# Substitutions in a minibinder against 3-deoxy-D-manno-octulosonate 8-phosphate phosphatase

A tyrosine on a β-strand, flanked by a helix and loops, marked the binding site on the target, 3-deoxy-D-manno-octulosonate 8-phosphate phosphatase from Bacteroidota. The binder was a helical protein of 63 residues. All structures and changes in binding described here were computed, and none was measured.

Target sequence: MNYKAKLKDIKALFFDCDGVLTDGSITLFPDGTQTRTMNVKDGFAIQVAASKKYILAIITGARSKEIRNRFNDLGVTEVYLNCVKKIDTFNILLNKYNLKSNHVLYMGDDIPDIEVLKNVGLSCCPSDAIYQVKKIVDYISPLKGGNGCVRDVIEQVLKIQQNWPNEIHT

Starting binder: MLEKENLELSKEAQKIMKRNPKEGKEEIIKVFDKFYQKHKKELFKDNDALGNYLQMKSSMLAQ

In the starting model, L50 and L54 of the binder's third helix lay against that tyrosine, Y80, and against I92 of the target helix. Binder N47 hydrogen-bonded to the target, while Q55 and S58 met a target loop at N82 and V84. From the binder's second helix, Y36 and F44 reached target I92, N95 and K96. Each mutant was built from and compared with the template, the best design up to that point. All substitutions were in the binder.

## F44N+L54M

F44N+L54M was predicted to impair binding. F44 had rested against target N95 and K96, and L54 against Y80, D88, T89 and I92. The mutant could not be placed reliably on the target. Either the loss of the aromatic ring or the more flexible methionine may have been responsible.

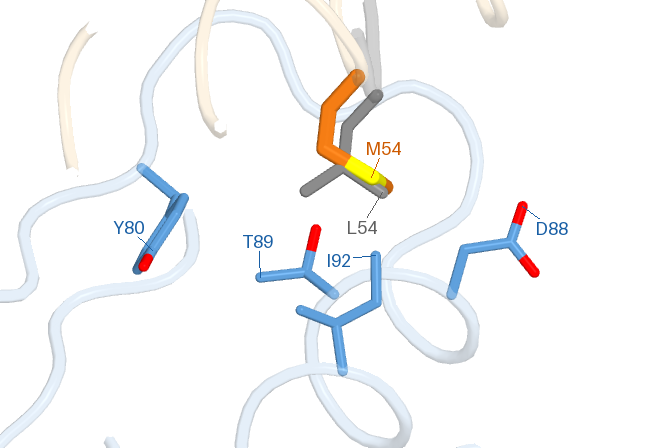
L54M beside target Y80, D88, T89 and I92, with the old side chain in gray, the new one in orange and target residues in blue. The close-ups each come from a single predicted structure, whose polar contacts are dashed; the discussion ignores those that don't recur across predictions.

## N47L

The N47L mutant ranked worse, and its position on the target was uncertain. The asparagine had hydrogen-bonded to target Y80, K96 and the backbone of T77. Leucine is similar in size but has no polar side-chain atoms, so it probably left these partners unsatisfied.

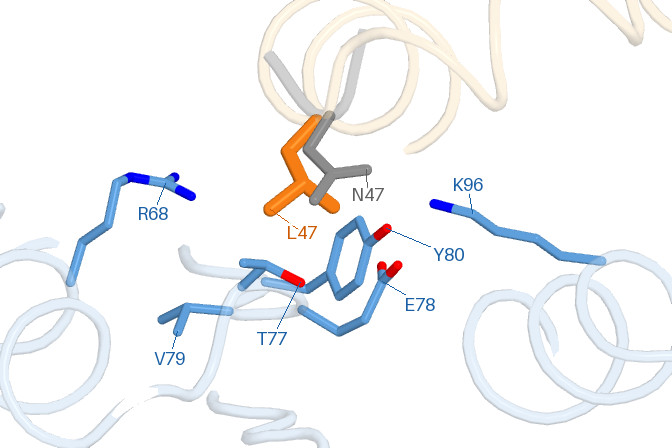
N47L laid onto the earlier design's pose, with target R68, T77, E78, V79, Y80 and K96.

## A62S

A62S left predicted binding essentially unchanged. Alanine and serine both only grazed target V84, so the added hydroxyl seemed to matter little at this edge of the interface. The template kept alanine.

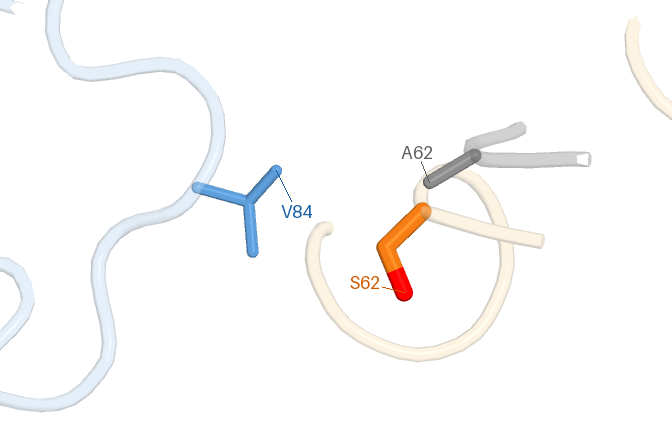
A62S near target V84.

## N47M

N47M gave a poorer predicted binder, with no dependable binding geometry. Methionine is more adaptable than leucine, but it likewise could not replace the amide's hydrogen bonds to target T77, Y80 and K96. The two results suggested that this position needed polarity.

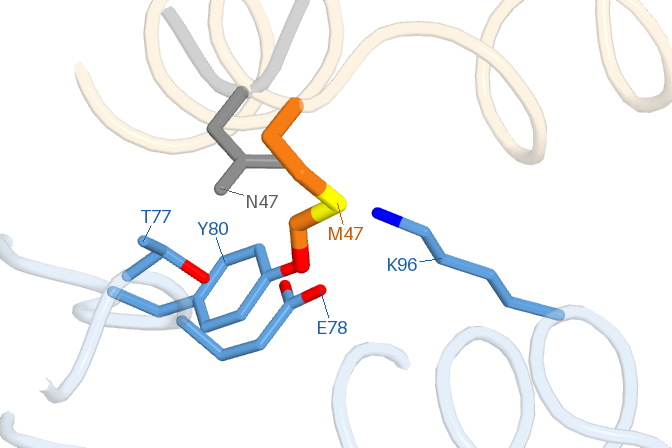
N47M with target T77, E78, Y80 and K96.

## G51Q+S58G

G51Q+S58G was predicted to improve binding and became the template. Glycine 51 had scarcely reached target Y80, whereas glutamine lay against it and hydrogen-bonded to the backbone of L81. Meanwhile, G58 gave up most of the serine's contact with target V84, and binder Q55 eased away from N82. Filling the space beside the target strand was a plausible source of the gain, although neither substitution was tested alone.

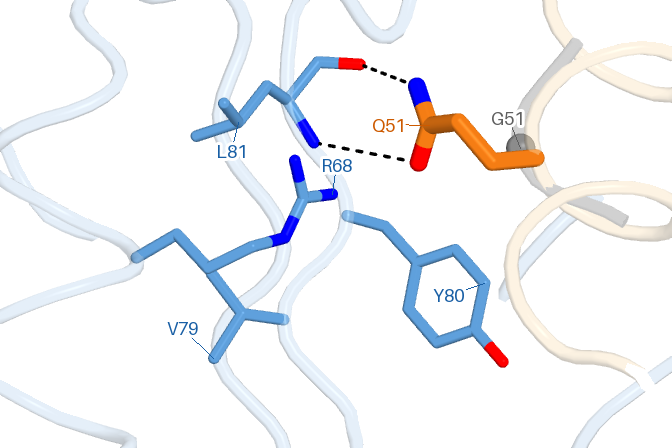
G51Q with target R68, V79, Y80 and L81.

## F44E

With F44E, the design ranked far worse and had no trustworthy placement. The phenyl ring had covered target N95 and K96. Glutamate might in principle pair with that lysine, but the result suggested that a broad nonpolar surface against the two side chains was worth more than an opposite charge.

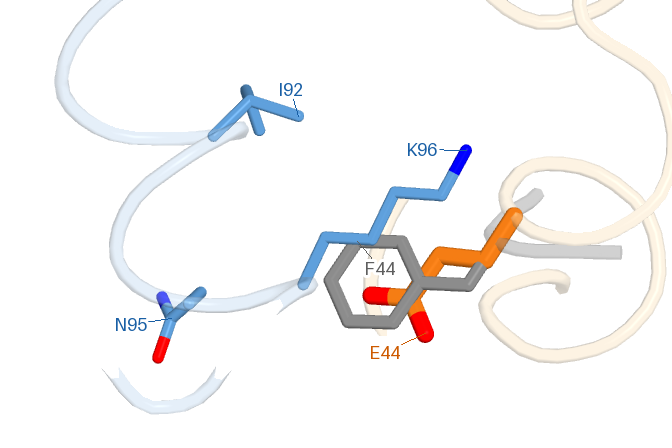
F44E with target I92, N95 and K96.

## K57V

K57V was expected to be a much weaker binder. The lysine had formed a salt bridge with target D88, and the mutant could not be modelled convincingly in complex. Valine removed the charge and put a branched, nonpolar group near a carboxylate, and this mutant alone could not separate those effects.

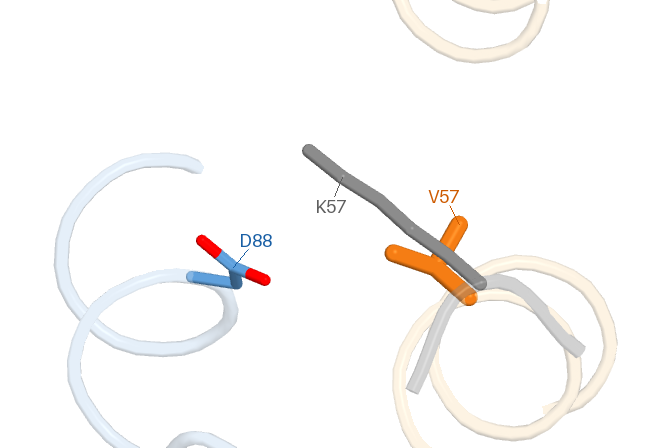
K57V laid onto the earlier design's pose, with target D88.

## Q55Y

Q55Y was superior by the score and was carried forward. Glutamine had only brushed target N82, but tyrosine lay against L81 and N82 and made a backbone hydrogen bond to N82. Binder S59 also gained a hydrogen bond to N82, and Q51 exchanged its bond to the L81 backbone for bonds to the backbones of T77 and V79. The ring apparently filled unused space along the loop and helped its neighbours settle.

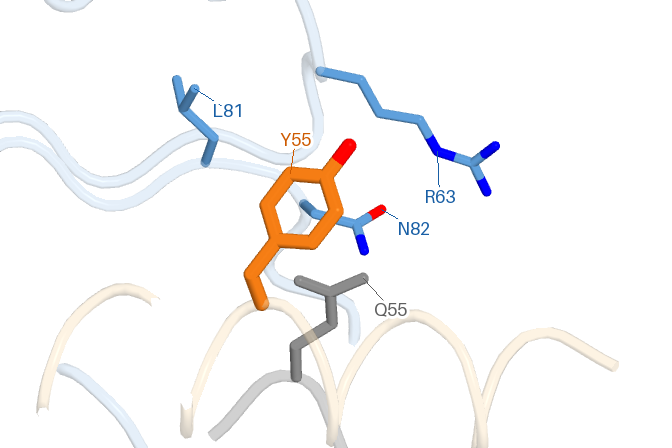
Q55Y with target R63, L81 and N82.

## N47P+Q51E

N47P+Q51E was predicted to impair binding severely. Proline made no lasting contact with the target, forfeiting the asparagine's hydrogen bonds to T77 and K96. E51 formed a salt bridge with target R68 and engaged L81, but lost the glutamine's contacts with Y80 and the T77 and V79 backbones. The binder shifted, with F44 leaving target N95 and Y55 moving from L81 toward V84. The new charge pair evidently did not compensate, though the loss could not be assigned to either substitution.

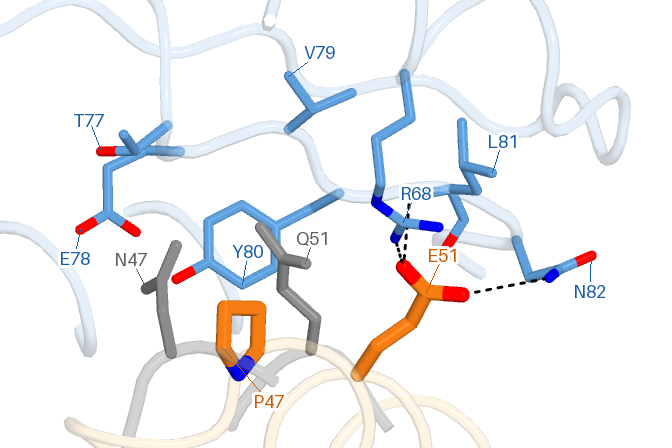
N47P+Q51E with target R68, T77, E78, V79, Y80, L81 and N82.

## L54V

L54V produced a better predicted binder and became the template. Leucine had touched target Y80, T89 and I92, while valine retained only Y80. Elsewhere, binder Q51 came to rest against target R68, and Y55 against R63. The shorter side chain may have let the helix seat more comfortably, trading local contact for a better fit nearby.

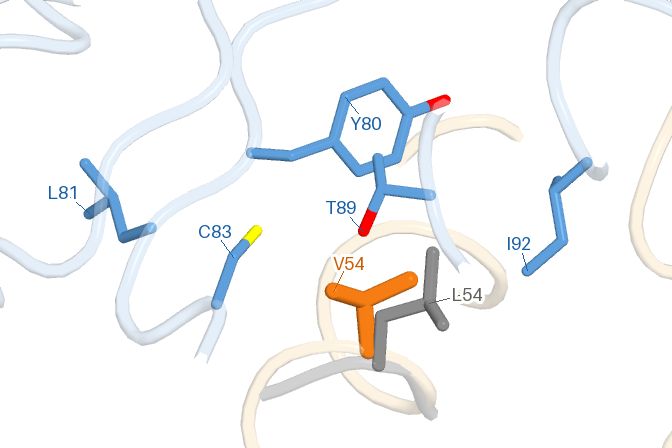
L54V with target Y80, L81, C83, T89 and I92.

## N6L

N6L ranked better and was also retained. Neither residue at this position in the binder's first helix made persistent contact with the target, so the interface did not explain the gain. Leucine favors helices more than asparagine does and may have steadied the binder's own fold.

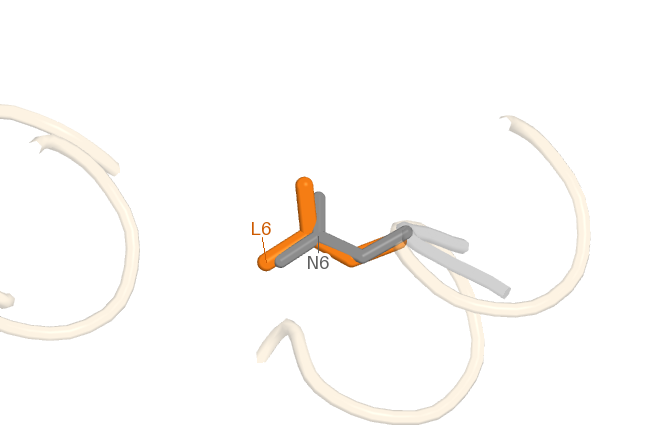
N6L, with no target residue close enough to be drawn.

## Y55R

The Y55R mutant was inferior by the score. Arginine preserved the backbone hydrogen bond to target N82 but lost the ring's packing with R63, L81 and N82. Binder L61 also left target V84, although Y36 gained a hydrogen bond to N95. As with the earlier glutamine, a flexible polar chain seemed a poor substitute for the ring, and a positive charge near R63 may have added to the cost.

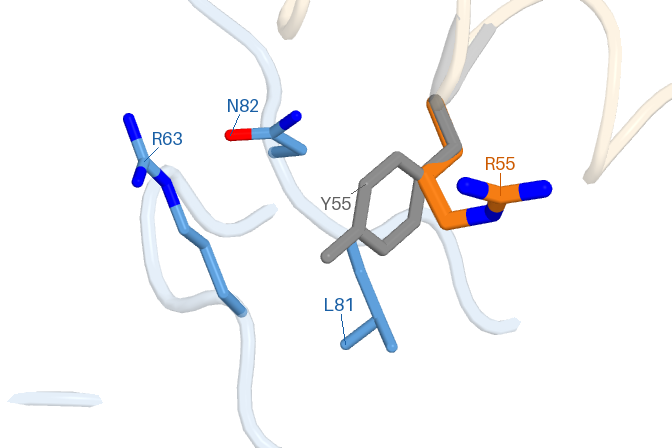
Y55R with target R63, L81 and N82.

## N47D

N47D ranked about level with the template and was not adopted. Aspartate replaced the hydrogen bonds to target T77, Y80 and K96 with a salt bridge to K96, but lay close to the like charge of E78. Binder Q51 also lost its contact with R68 and its bond to the V79 backbone. These changes appeared to cancel, consistent with a preference for a short polar residue here.

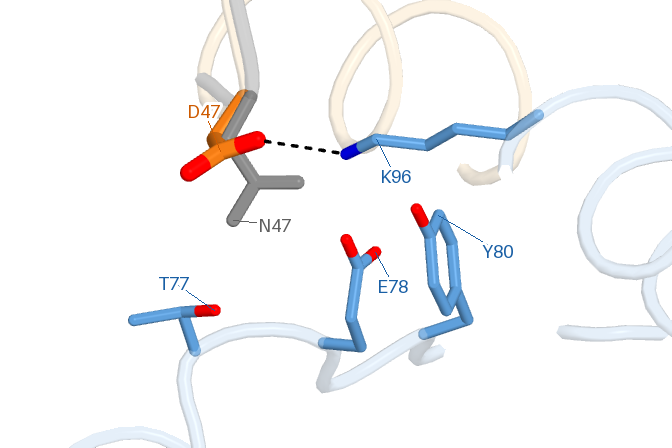
N47D with target T77, E78, Y80 and K96.

## L50G

Predicted binding was greatly impaired by L50G. Leucine had bridged target Y80 and I92, whereas glycine made only marginal contact with Y80. Binder N47 lost its bond to the T77 backbone, and L61 lost contact with V84. Removing the side chain probably left a gap in the hydrophobic centre of the interface and may also have loosened the helix.

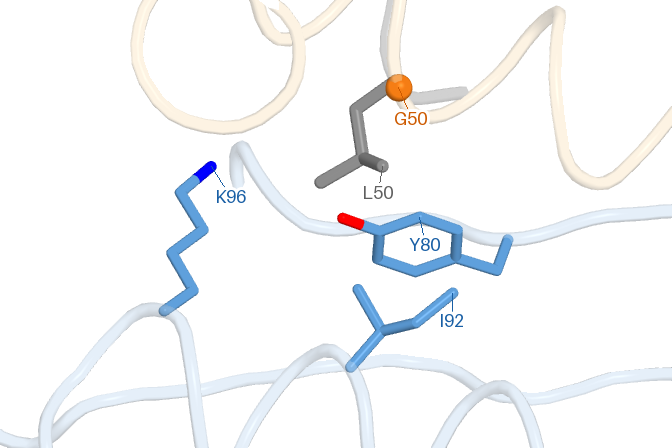
L50G with target Y80, I92 and K96.

## L50Y+K57R

L50Y+K57R was a far poorer predicted binder and could not be positioned with confidence. The template's L50 had fitted against target Y80 and I92, and its K57 had paired with D88. Arginine conserved the charge, which made the bulky tyrosine the likelier cause, but the pair did not establish this.

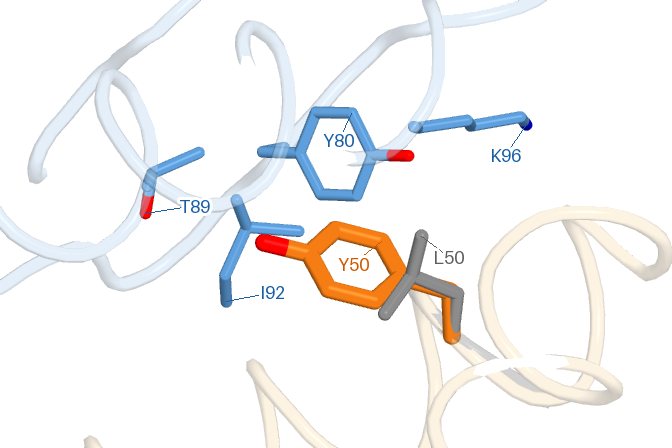
L50Y laid onto the earlier design's pose, with target Y80, T89, I92 and K96.

## K57N

K57N made no appreciable difference to the ranking, and the template kept lysine. Asparagine had no stable target contact, so the salt bridge to D88 appeared dispensable in this template. The earlier result with valine may therefore have reflected its nonpolar, branched side chain more than the missing charge.

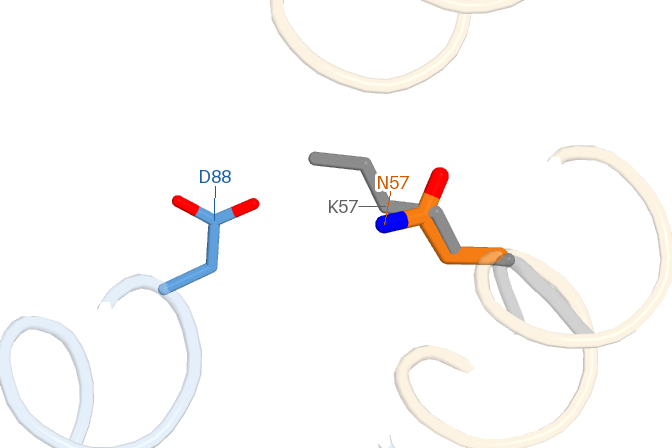
K57N near target D88.

## V54F

The V54F mutant ranked far worse. Phenylalanine extended the valine's contact with target Y80 to D88, T89 and I92, but binder L61 lost its hold on V84. The ring may have propped the helix away from the target. Valine, leucine and phenylalanine thus suggested that added bulk here was unfavorable, even when it touched more of the target.

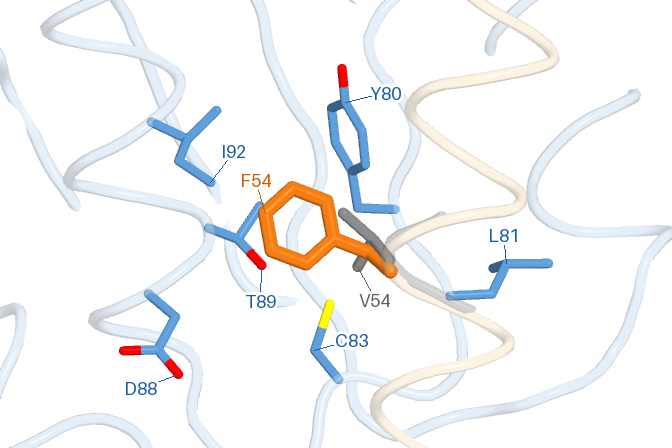
V54F with target Y80, L81, C83, D88, T89 and I92.

## L50Y

On its own, L50Y was expected to be a much weaker binder, again without a reliable placement. Tyrosine was probably too large or too polar for the space that leucine filled against target Y80 and I92. This substitution was enough to account for the result of L50Y+K57R, leaving the effect of arginine unknown.

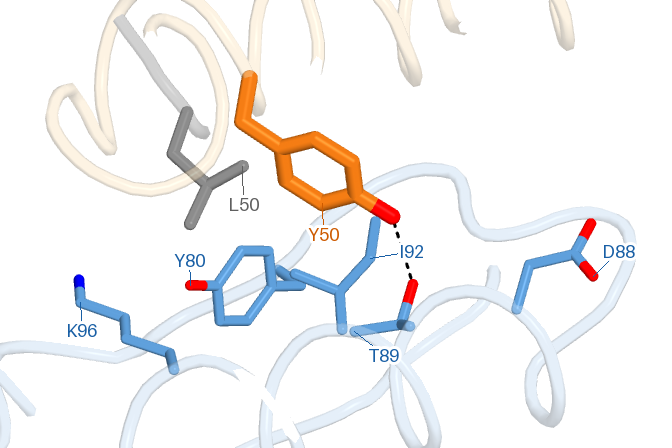
L50Y with target Y80, D88, T89, I92 and K96.

## The final design

The best design was N6L+G51Q+L54V+Q55Y+S58G. It ranked far better than the starting binder, and its interface was predicted with confidence.

Final binder: MLEKELLELSKEAQKIMKRNPKEGKEEIIKVFDKFYQKHKKELFKDNDALQNYVYMKGSMLAQ

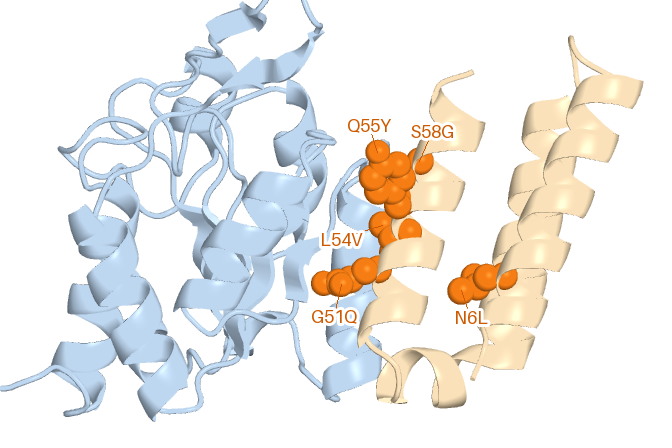
The final complex, with the target in pale blue, the binder in pale orange and side chains that differ from the start as orange spheres.

## What the predictions favored at this site

The predictions favored closely sized aliphatic residues around target Y80. Binder position 50 suited leucine, spanning Y80 and I92, and tolerated neither glycine nor tyrosine. Position 54 did best with the small valine and poorly with phenylalanine. Aromatic rings were preferred on the flanks, with F44 over target N95 and K96, and Y55 against R63, L81 and N82. Glutamate at 44 and arginine at 55 were both unfavorable.

Along the target strand, the models favored polar side chains. Position 47 needed a short one, asparagine or aspartate, able to engage K96, and leucine and methionine were to be avoided. Glutamine at 51 covered Y80 and hydrogen-bonded to the T77 and V79 backbones, although its benefit was seen only together with S58G. Near target D88, position 57 accepted lysine or asparagine but not valine. Overall, the predictions favored a helix that fitted snugly along Y80, with polar partners at the rim and no excess bulk at the centre.